# Tuning a nanobody against a citrus phosphotransfer protein

An arginine on a helix of the Citrus histidine-containing phosphotransfer protein meets two glutamates from our starting nanobody. It marks one end of a site that mixes charged and hydrophobic side chains. Every structure and outcome here is computed, with no experimental confirmation.

Target: MVGTSLQQELNNFVRSLREQGILDHNFDTLSRIQNDQSPLFVTEVINLFTRDAENAITQARDSLQEPSVDYDKLIAAVHQLRGASSSIGGCRVALACRELRSAIDDKDKERCNEILQRIVEEYQTLHVNLAHILNLGRQILALQRGQHQA

Starting nanobody: QVQLVETGGGLVQTGGSLRLSCKASGRTSSDYIMGWFRQAPGKERDFVAKIKSSDGSTTYADSVKGRFTISRDNASNMVYLLMNNLKPEDTAVYYCAATLFLSEYDYIPEAYNYWGQGTQVTVSS

In silico complex, binder last:
Amino acid sequence: MVGTSLQQELNNFVRSLREQGILDHNFDTLSRIQNDQSPLFVTEVINLFTRDAENAITQARDSLQEPSVDYDKLIAAVHQLRGASSSIGGCRVALACRELRSAIDDKDKERCNEILQRIVEEYQTLHVNLAHILNLGRQILALQRGQHQA
Amino acid sequence: QVQLVETGGGLVQTGGSLRLSCKASGRTSSDYIMGWFRQAPGKERDFVAKIKSSDGSTTYADSVKGRFTISRDNASNMVYLLMNNLKPEDTAVYYCAATLFLSEYDYIPEAYNYWGQGTQVTVSS
Repeated sequence: MVGTSLQQELNNFVRSLREQGILDHNFDTLSRIQNDQSPLFVTEVINLFTRDAENAITQARDSLQEPSVDYDKLIAAVHQLRGASSSIGGCRVALACRELRSAIDDKDKERCNEILQRIVEEYQTLHVNLAHILNLGRQILALQRGQHQA
Repeated sequence: QVQLVETGGGLVQTGGSLRLSCKASGRTSSDYIMGWFRQAPGKERDFVAKIKSSDGSTTYADSVKGRFTISRDNASNMVYLLMNNLKPEDTAVYYCAATLFLSEYDYIPEAYNYWGQGTQVTVSS
């Protein structure tokens, strides 16, 4: 009952992201793991994802900017980003990572750069929506704490 | 990995001025969005100002427009917040924050991945 309006807003927002294909079923799996003993589990997973993803994207950019492309570093970055994105339900980012891996296998630097730019754009979309999920979650927790103190 | 360190906080009289500084280290990027947030006792962390490193564009919370100025020195990875005409309601811990690859919702704390430890600003009557 308490916080029902904010919880409904969060649920509706996540459903909207599912319908748009920004998130997939794996995100729902994360939400079901969260419990009273781990009330910040989704928050912690999202924060870890964003740091890992940004590090991987930065490594990918650096690898492509070298005079001779370091394809081993690029493969490692792409593998990390794909795995993290899949786990959080970031299916568009994960798909683009598979496409980048194909361009890497062909050693097609121009295509790698084009796909990496798309990865950055898809990550930005995912990141901003995950940040909104976190913000709603914080508002729900703040309401619960205010009622607890009263 | 980015590390942020704030300096310049302190005690100041109503109507006074302070300049906060934020040093970013660990890596540099023209893609950074850097900003300032503040948290008054018992309140949520609120947006104050942001600046894009790439083009220098700035955004301010309504409560500080015309009084605060955010600026940057990309060569030294420094961001500044010049606070003029300070009021008691400006009393807060001020936090420097940074993120990469952000375009929307960069006025909420959850959009920022890197944070300093904060510096206290106290405005007395």

Numbering runs sequentially along each chain, not by an antibody scheme. Each variant is made from, and compared with, the best design so far.

## E110→S

Q: Is this binder improved by E110→S?

A: It appears not; predicted binding worsens sharply. In the binder's CDR3 loop, E110 lies against target A131, L134 and N135, hydrogen bonds to N135 and forms a salt bridge with that arginine, R138. Serine lacks the reach and charge, which may explain why no reliable pose emerges.

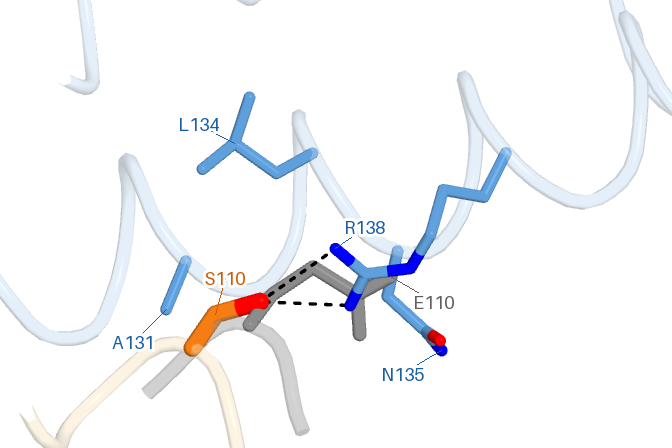
E110→S beside target A131, L134, N135 and R138, with the old side chain gray, the new orange and target residues blue. Each close-up shows one of several predicted models, with close polar atoms joined by dashes; the text goes by what most predictions agree on, which may be fewer bonds.

## D31→F

Q: Claim: the D31→F variant is a better predicted binder. Agree or disagree?

A: Disagree; it is predicted to bind far worse. D31, in CDR1, pairs with target R61. Phenylalanine cannot form that salt bridge, and the binder's placement becomes uncertain.

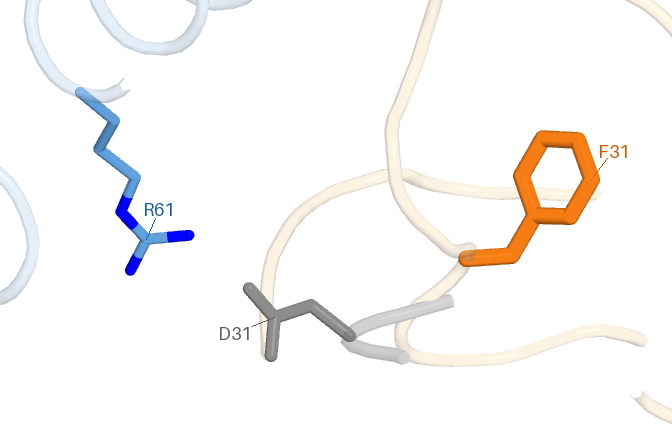
D31→F near target R61, overlaid on the earlier pose.

## I108→Q/E110→M

Q: True or false: I108→Q/E110→M would boost predicted affinity.

A: False; predicted affinity drops steeply. In CDR3, I108 rests against target A131 and N135. Glutamine makes that position polar, while methionine removes the charge facing target R138. No dependable pose results, and either change could be responsible.

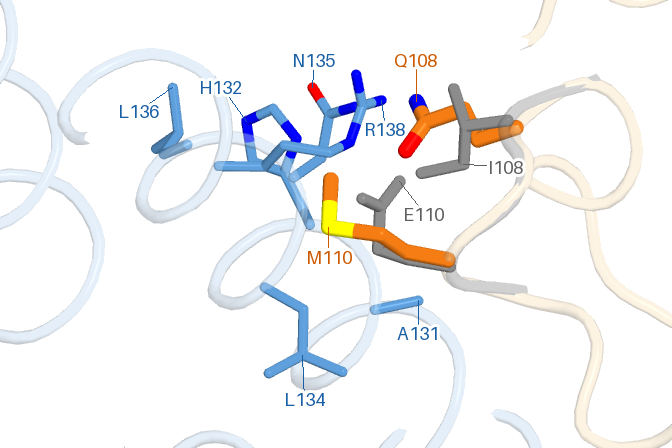
I108→Q/E110→M near target A131, N135 and R138, overlaid on the earlier pose.

## Y105→S

Q: What happens to binding in the Y105→S variant?

A: It is predicted to go up, making this the best design so far. The CDR3 tyrosine sits against target V128, which serine only grazes. Binder N113 also loses a backbone hydrogen bond to target R51. Lost contacts don't explain a gain, though the bulky ring may have fitted awkwardly.

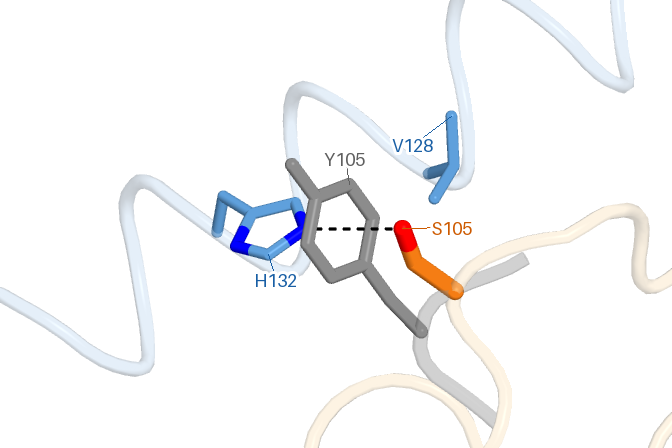
Y105→S beside target V128 and H132.

## T99→I

Q: Is the binder, now carrying S105, improved by T99→I?

A: It appears not; modelled binding worsens. T99, early in CDR3, brushes target E54 and H127, whereas isoleucine makes no consistent contact. The salt bridge from binder D31 to target R61 also disappears, suggesting an indirect cost.

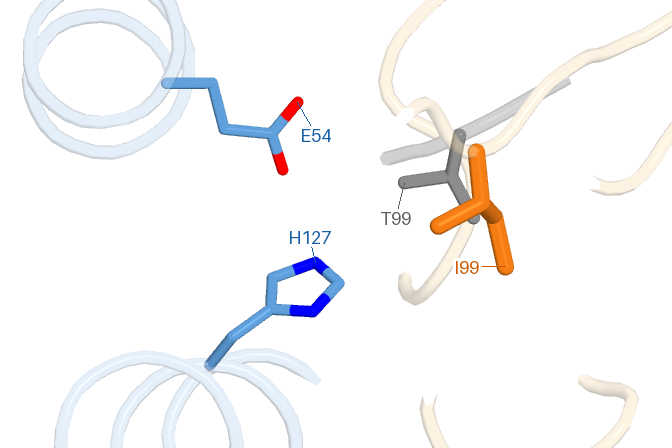
T99→I beside target E54 and H127.

## L102→K

Q: Claim: L102→K makes a better predicted binder. Agree or disagree?

A: Disagree; computed binding is much worse. L102, in CDR3, only skims target Q124 and H127, yet lysine leaves the pose unresolved. Such light contacts don't explain the drop; perhaps leucine supports the loop's shape.

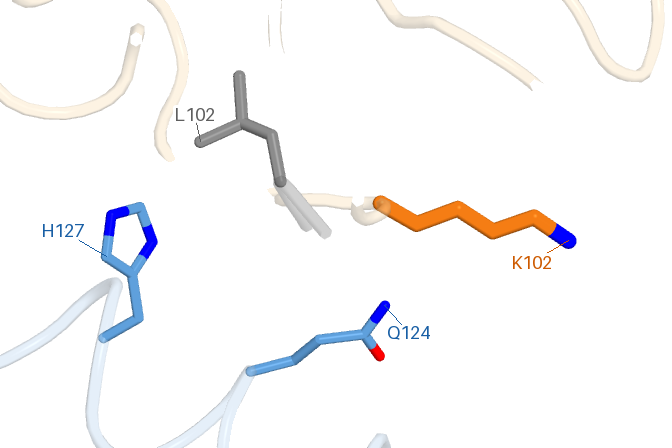
L102→K beside target Q124 and H127.

## A111→H

Q: True or false: A111→H would raise predicted affinity.

A: False; predicted affinity goes down. The CDR3 alanine lightly touches target H127 and A131. Histidine settles against A131, but binder I108 loses its own contact there, so the larger side chain may crowd its neighbor.

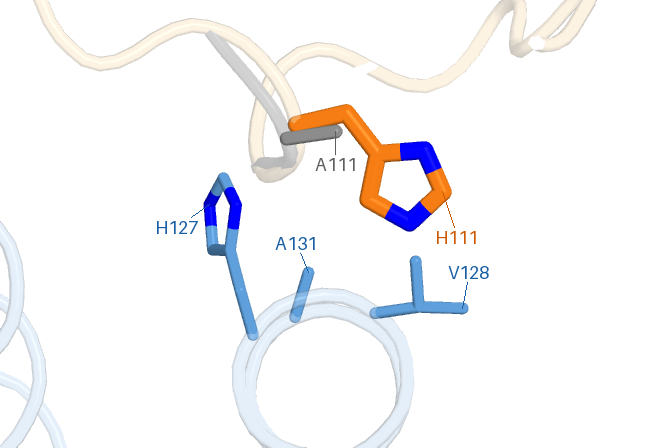
A111→H beside target H127, V128 and A131.

## F101→Y/I108→Q

Q: What happens to binding in the F101→Y/I108→Q variant?

A: It is expected to fall a long way. F101, in CDR3, nestles against target E54, I57, V120 and Y123, while I108 covers target A131 and N135. Both changes add polarity where hydrophobic packing may be preferred. No convincing pose emerges, and their effects can't be separated.

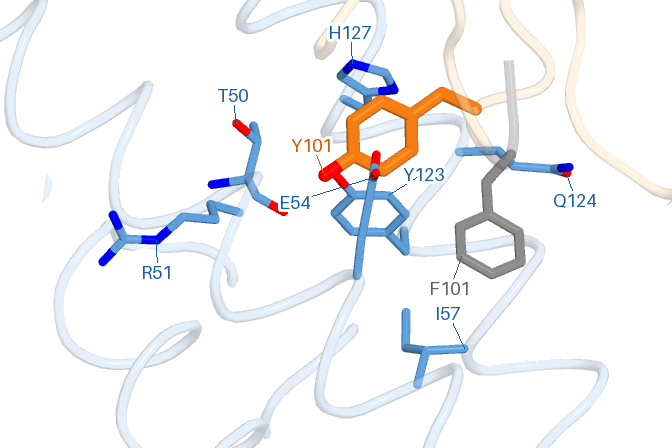
F101→Y near target E54, I57 and Y123, overlaid on the earlier pose.

## S105→R/E110→S

Q: Is this binder improved by S105→R/E110→S?

A: It appears not; predicted binding is far weaker, with no settled pose. Arginine puts a large charged group where serine grazed hydrophobic target V128. E110→S again removes a partner for target R138, a change already costly on its own.

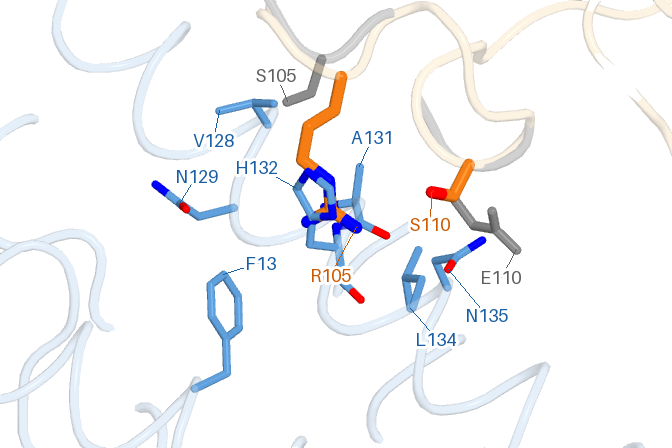
S105→R/E110→S near target V128, L134 and N135, overlaid on the earlier pose.

## F101→M

Q: Claim: the F101→M variant beats the best design so far. Agree or disagree?

A: Disagree; it is predicted to bind much worse. Methionine leaves the ring's patch on target E54, I57, V120 and Y123 for H127, and the binder shifts. Being hydrophobic seems insufficient here; the flat, rigid ring probably matters too.

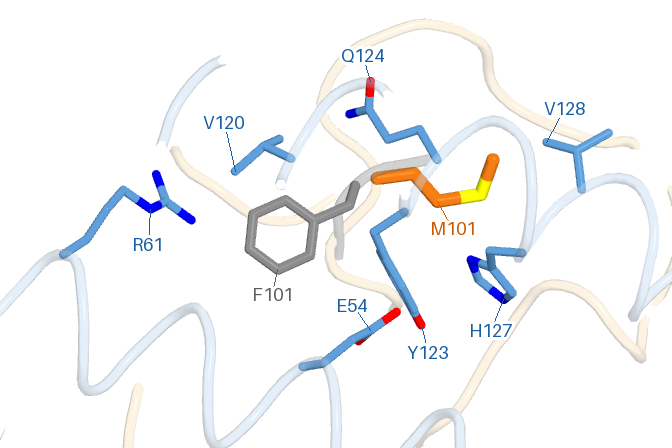
F101→M beside target E54, V120, Y123 and H127.

## I108→P

Q: True or false: I108→P would boost modelled affinity.

A: False; modelled affinity plunges, and the pose is uncertain. Proline replaces the branched side chain lying on target A131 and N135. It also restricts the backbone, which could distort CDR3.

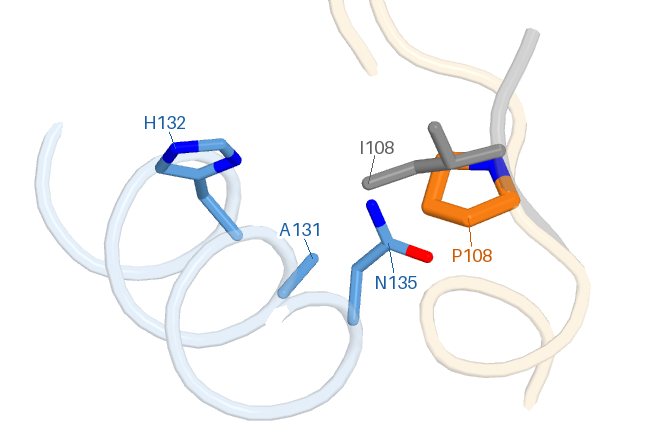
I108→P beside target A131, H132 and N135.

## L100→V/N113→H

Q: What happens to binding in the L100→V/N113→H variant?

A: It is predicted to fall sharply. In CDR3, L100 brushes target E54, T58 and H127, and N113 hydrogen bonds to E54. Valine's branching could strain the loop, or histidine could spoil that bond, but there is no trustworthy pose to tell us.

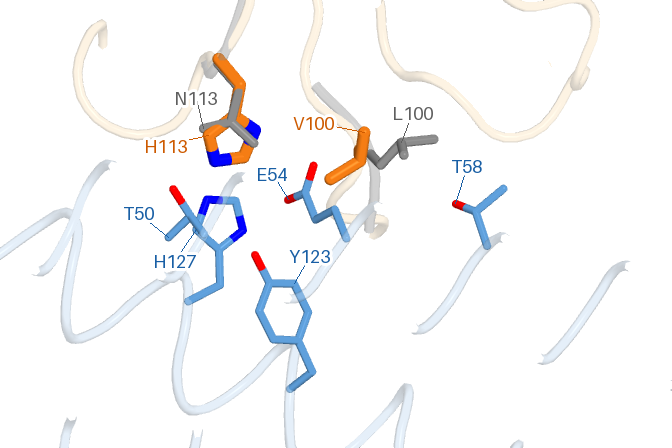
L100→V/N113→H near target E54, T58 and H127, overlaid on the earlier pose.

## S103→R/N113→E

Q: Is this binder improved by S103→R/N113→E?

A: It appears not; computed binding worsens greatly, without a clear pose. Arginine adds bulk where CDR3's S103 skims target Q124 and V128. Glutamate replaces a hydrogen bond donor to target E54 with a like charge. Either could hurt.

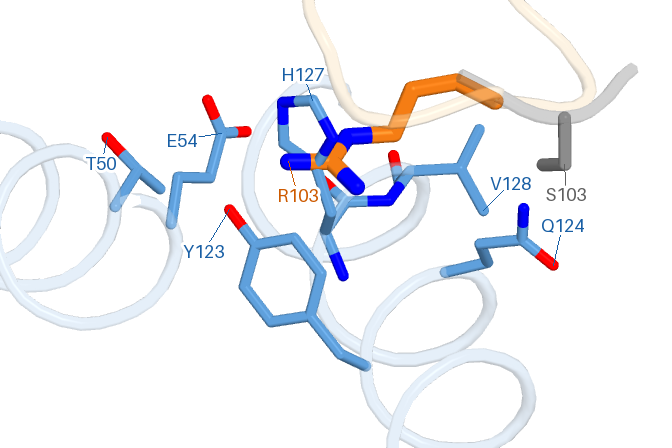
S103→R near target Q124 and V128, overlaid on the earlier pose.

## F101→S/N113→D

Q: Claim: F101→S/N113→D makes a better predicted binder. Agree or disagree?

A: Disagree; predicted binding is far worse, and placement is unreliable. Serine removes the ring lying against target I57, V120 and Y123, while aspartate may repel target E54. Both plausibly contribute.

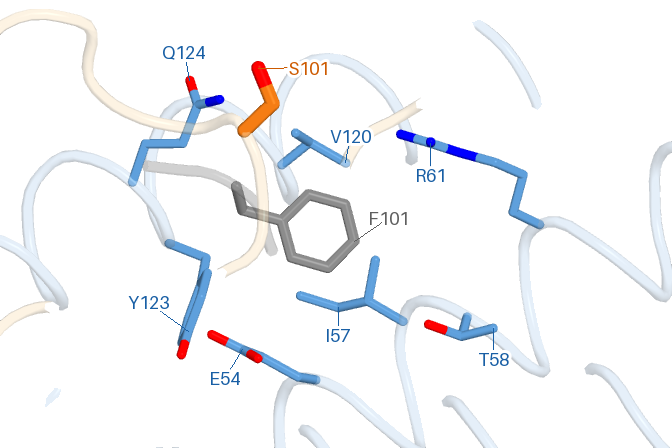
F101→S near target I57, V120 and Y123, overlaid on the earlier pose.

## T99→I/S105→L

Q: True or false: T99→I/S105→L would raise predicted affinity.

A: True; predicted affinity rises greatly, and this becomes the best design so far. Where serine only grazed target V128, leucine presses against both V128 and H132. New hydrogen bonds link binder N113 to target H127 and binder Y114 to target E54.

As before, I99 gives up threonine's light contacts, and binder D31 loses its salt bridge. Since T99→I alone did worse, the gain points to leucine. It may suit this patch by offering more hydrophobic surface than serine with less bulk than tyrosine.

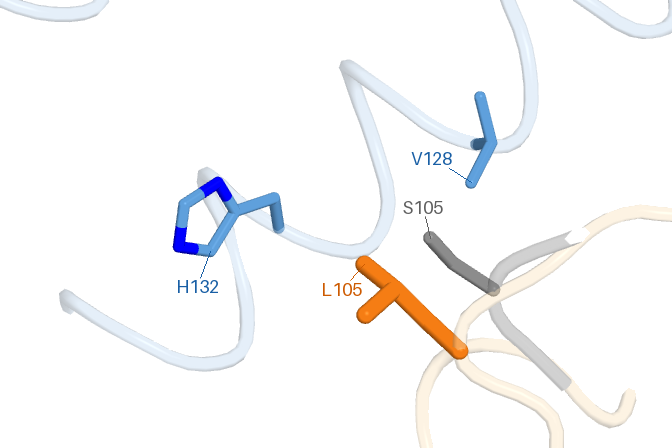
S105→L beside target V128 and H132.

## L105→N/N113→Q

Q: What happens to binding in the L105→N/N113→Q variant?

A: It is expected to drop steeply, and no firm pose appears. Asparagine is close to leucine in size but polar, probably a poor match for target V128. Glutamine's extra carbon could misalign the hydrogen bonds to target E54 and H127. Neither effect is isolated.

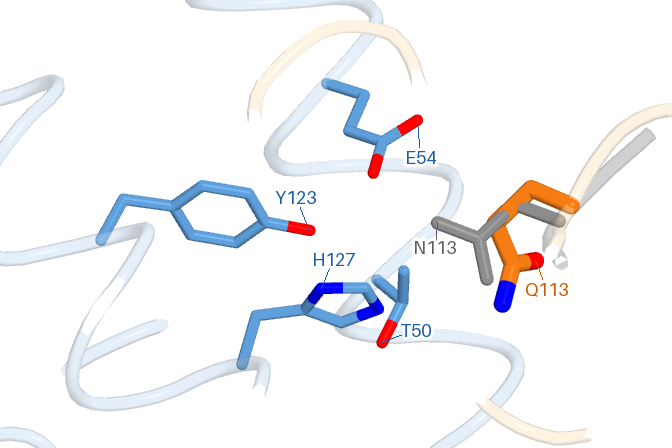
N113→Q beside target E54 and H127.

## N113→R

Q: Is this binder improved by N113→R?

A: It appears not; predicted binding worsens. Asparagine's hydrogen bonds to target E54 and H127 give way to glancing contacts with T50, R51 and E54, and binder Y114 loses its bond to E54. Fit seems to matter more here than opposite charge.

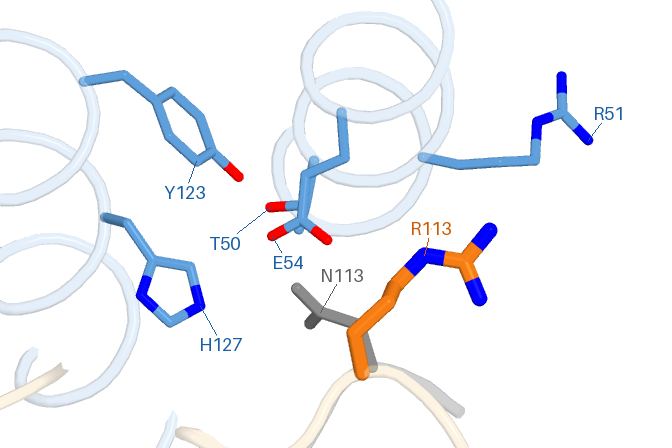
N113→R beside target T50, R51, E54 and H127.

## What this target wants from a binder

The best design overall carries T99→I/Y105→L relative to the start. It is predicted to bind far better, with a confidently modelled interface.

Final nanobody: QVQLVETGGGLVQTGGSLRLSCKASGRTSSDYIMGWFRQAPGKERDFVAKIKSSDGSTTYADSVKGRFTISRDNASNMVYLLMNNLKPEDTAVYYCAAILFLSELDYIPEAYNYWGQGTQVTVSS

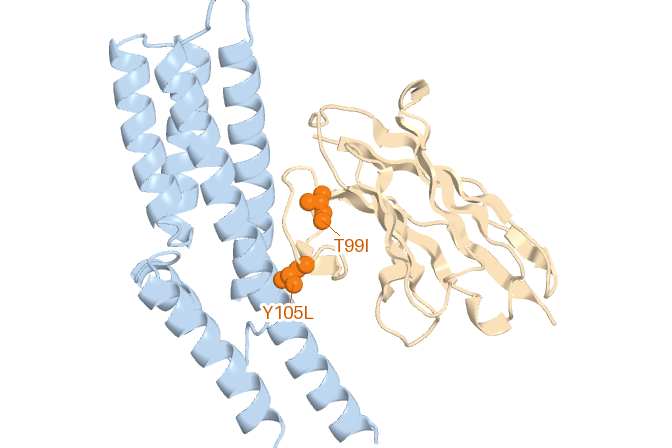
The final complex, with the target pale blue, the binder pale orange and the changed side chains, I99 and L105, as orange spheres.

The predictions favor a CDR3 that lays hydrophobic side chains along the target's helices: phenylalanine at 101 against I57, V120 and Y123, leucine at 105 against V128 and H132, and isoleucine at 108 against A131 and N135.

Around these, they favor well-matched polar partners. Binder E110 and framework E44 pair with target R138. A compact asparagine at 113 bonds to target E54 and H127, with binder Y114 also reaching E54. In CDR1, R27 pairs with target D62, though no variant tests it.

The predictions argue against serine at binder position 110, methionine at 101, lysine at 102, proline at 108, phenylalanine at 31, and bulkier residues at 111 or 113. Polar replacements at 101 and 108, and acids at 113, also look unfavorable, although that evidence comes only from paired changes.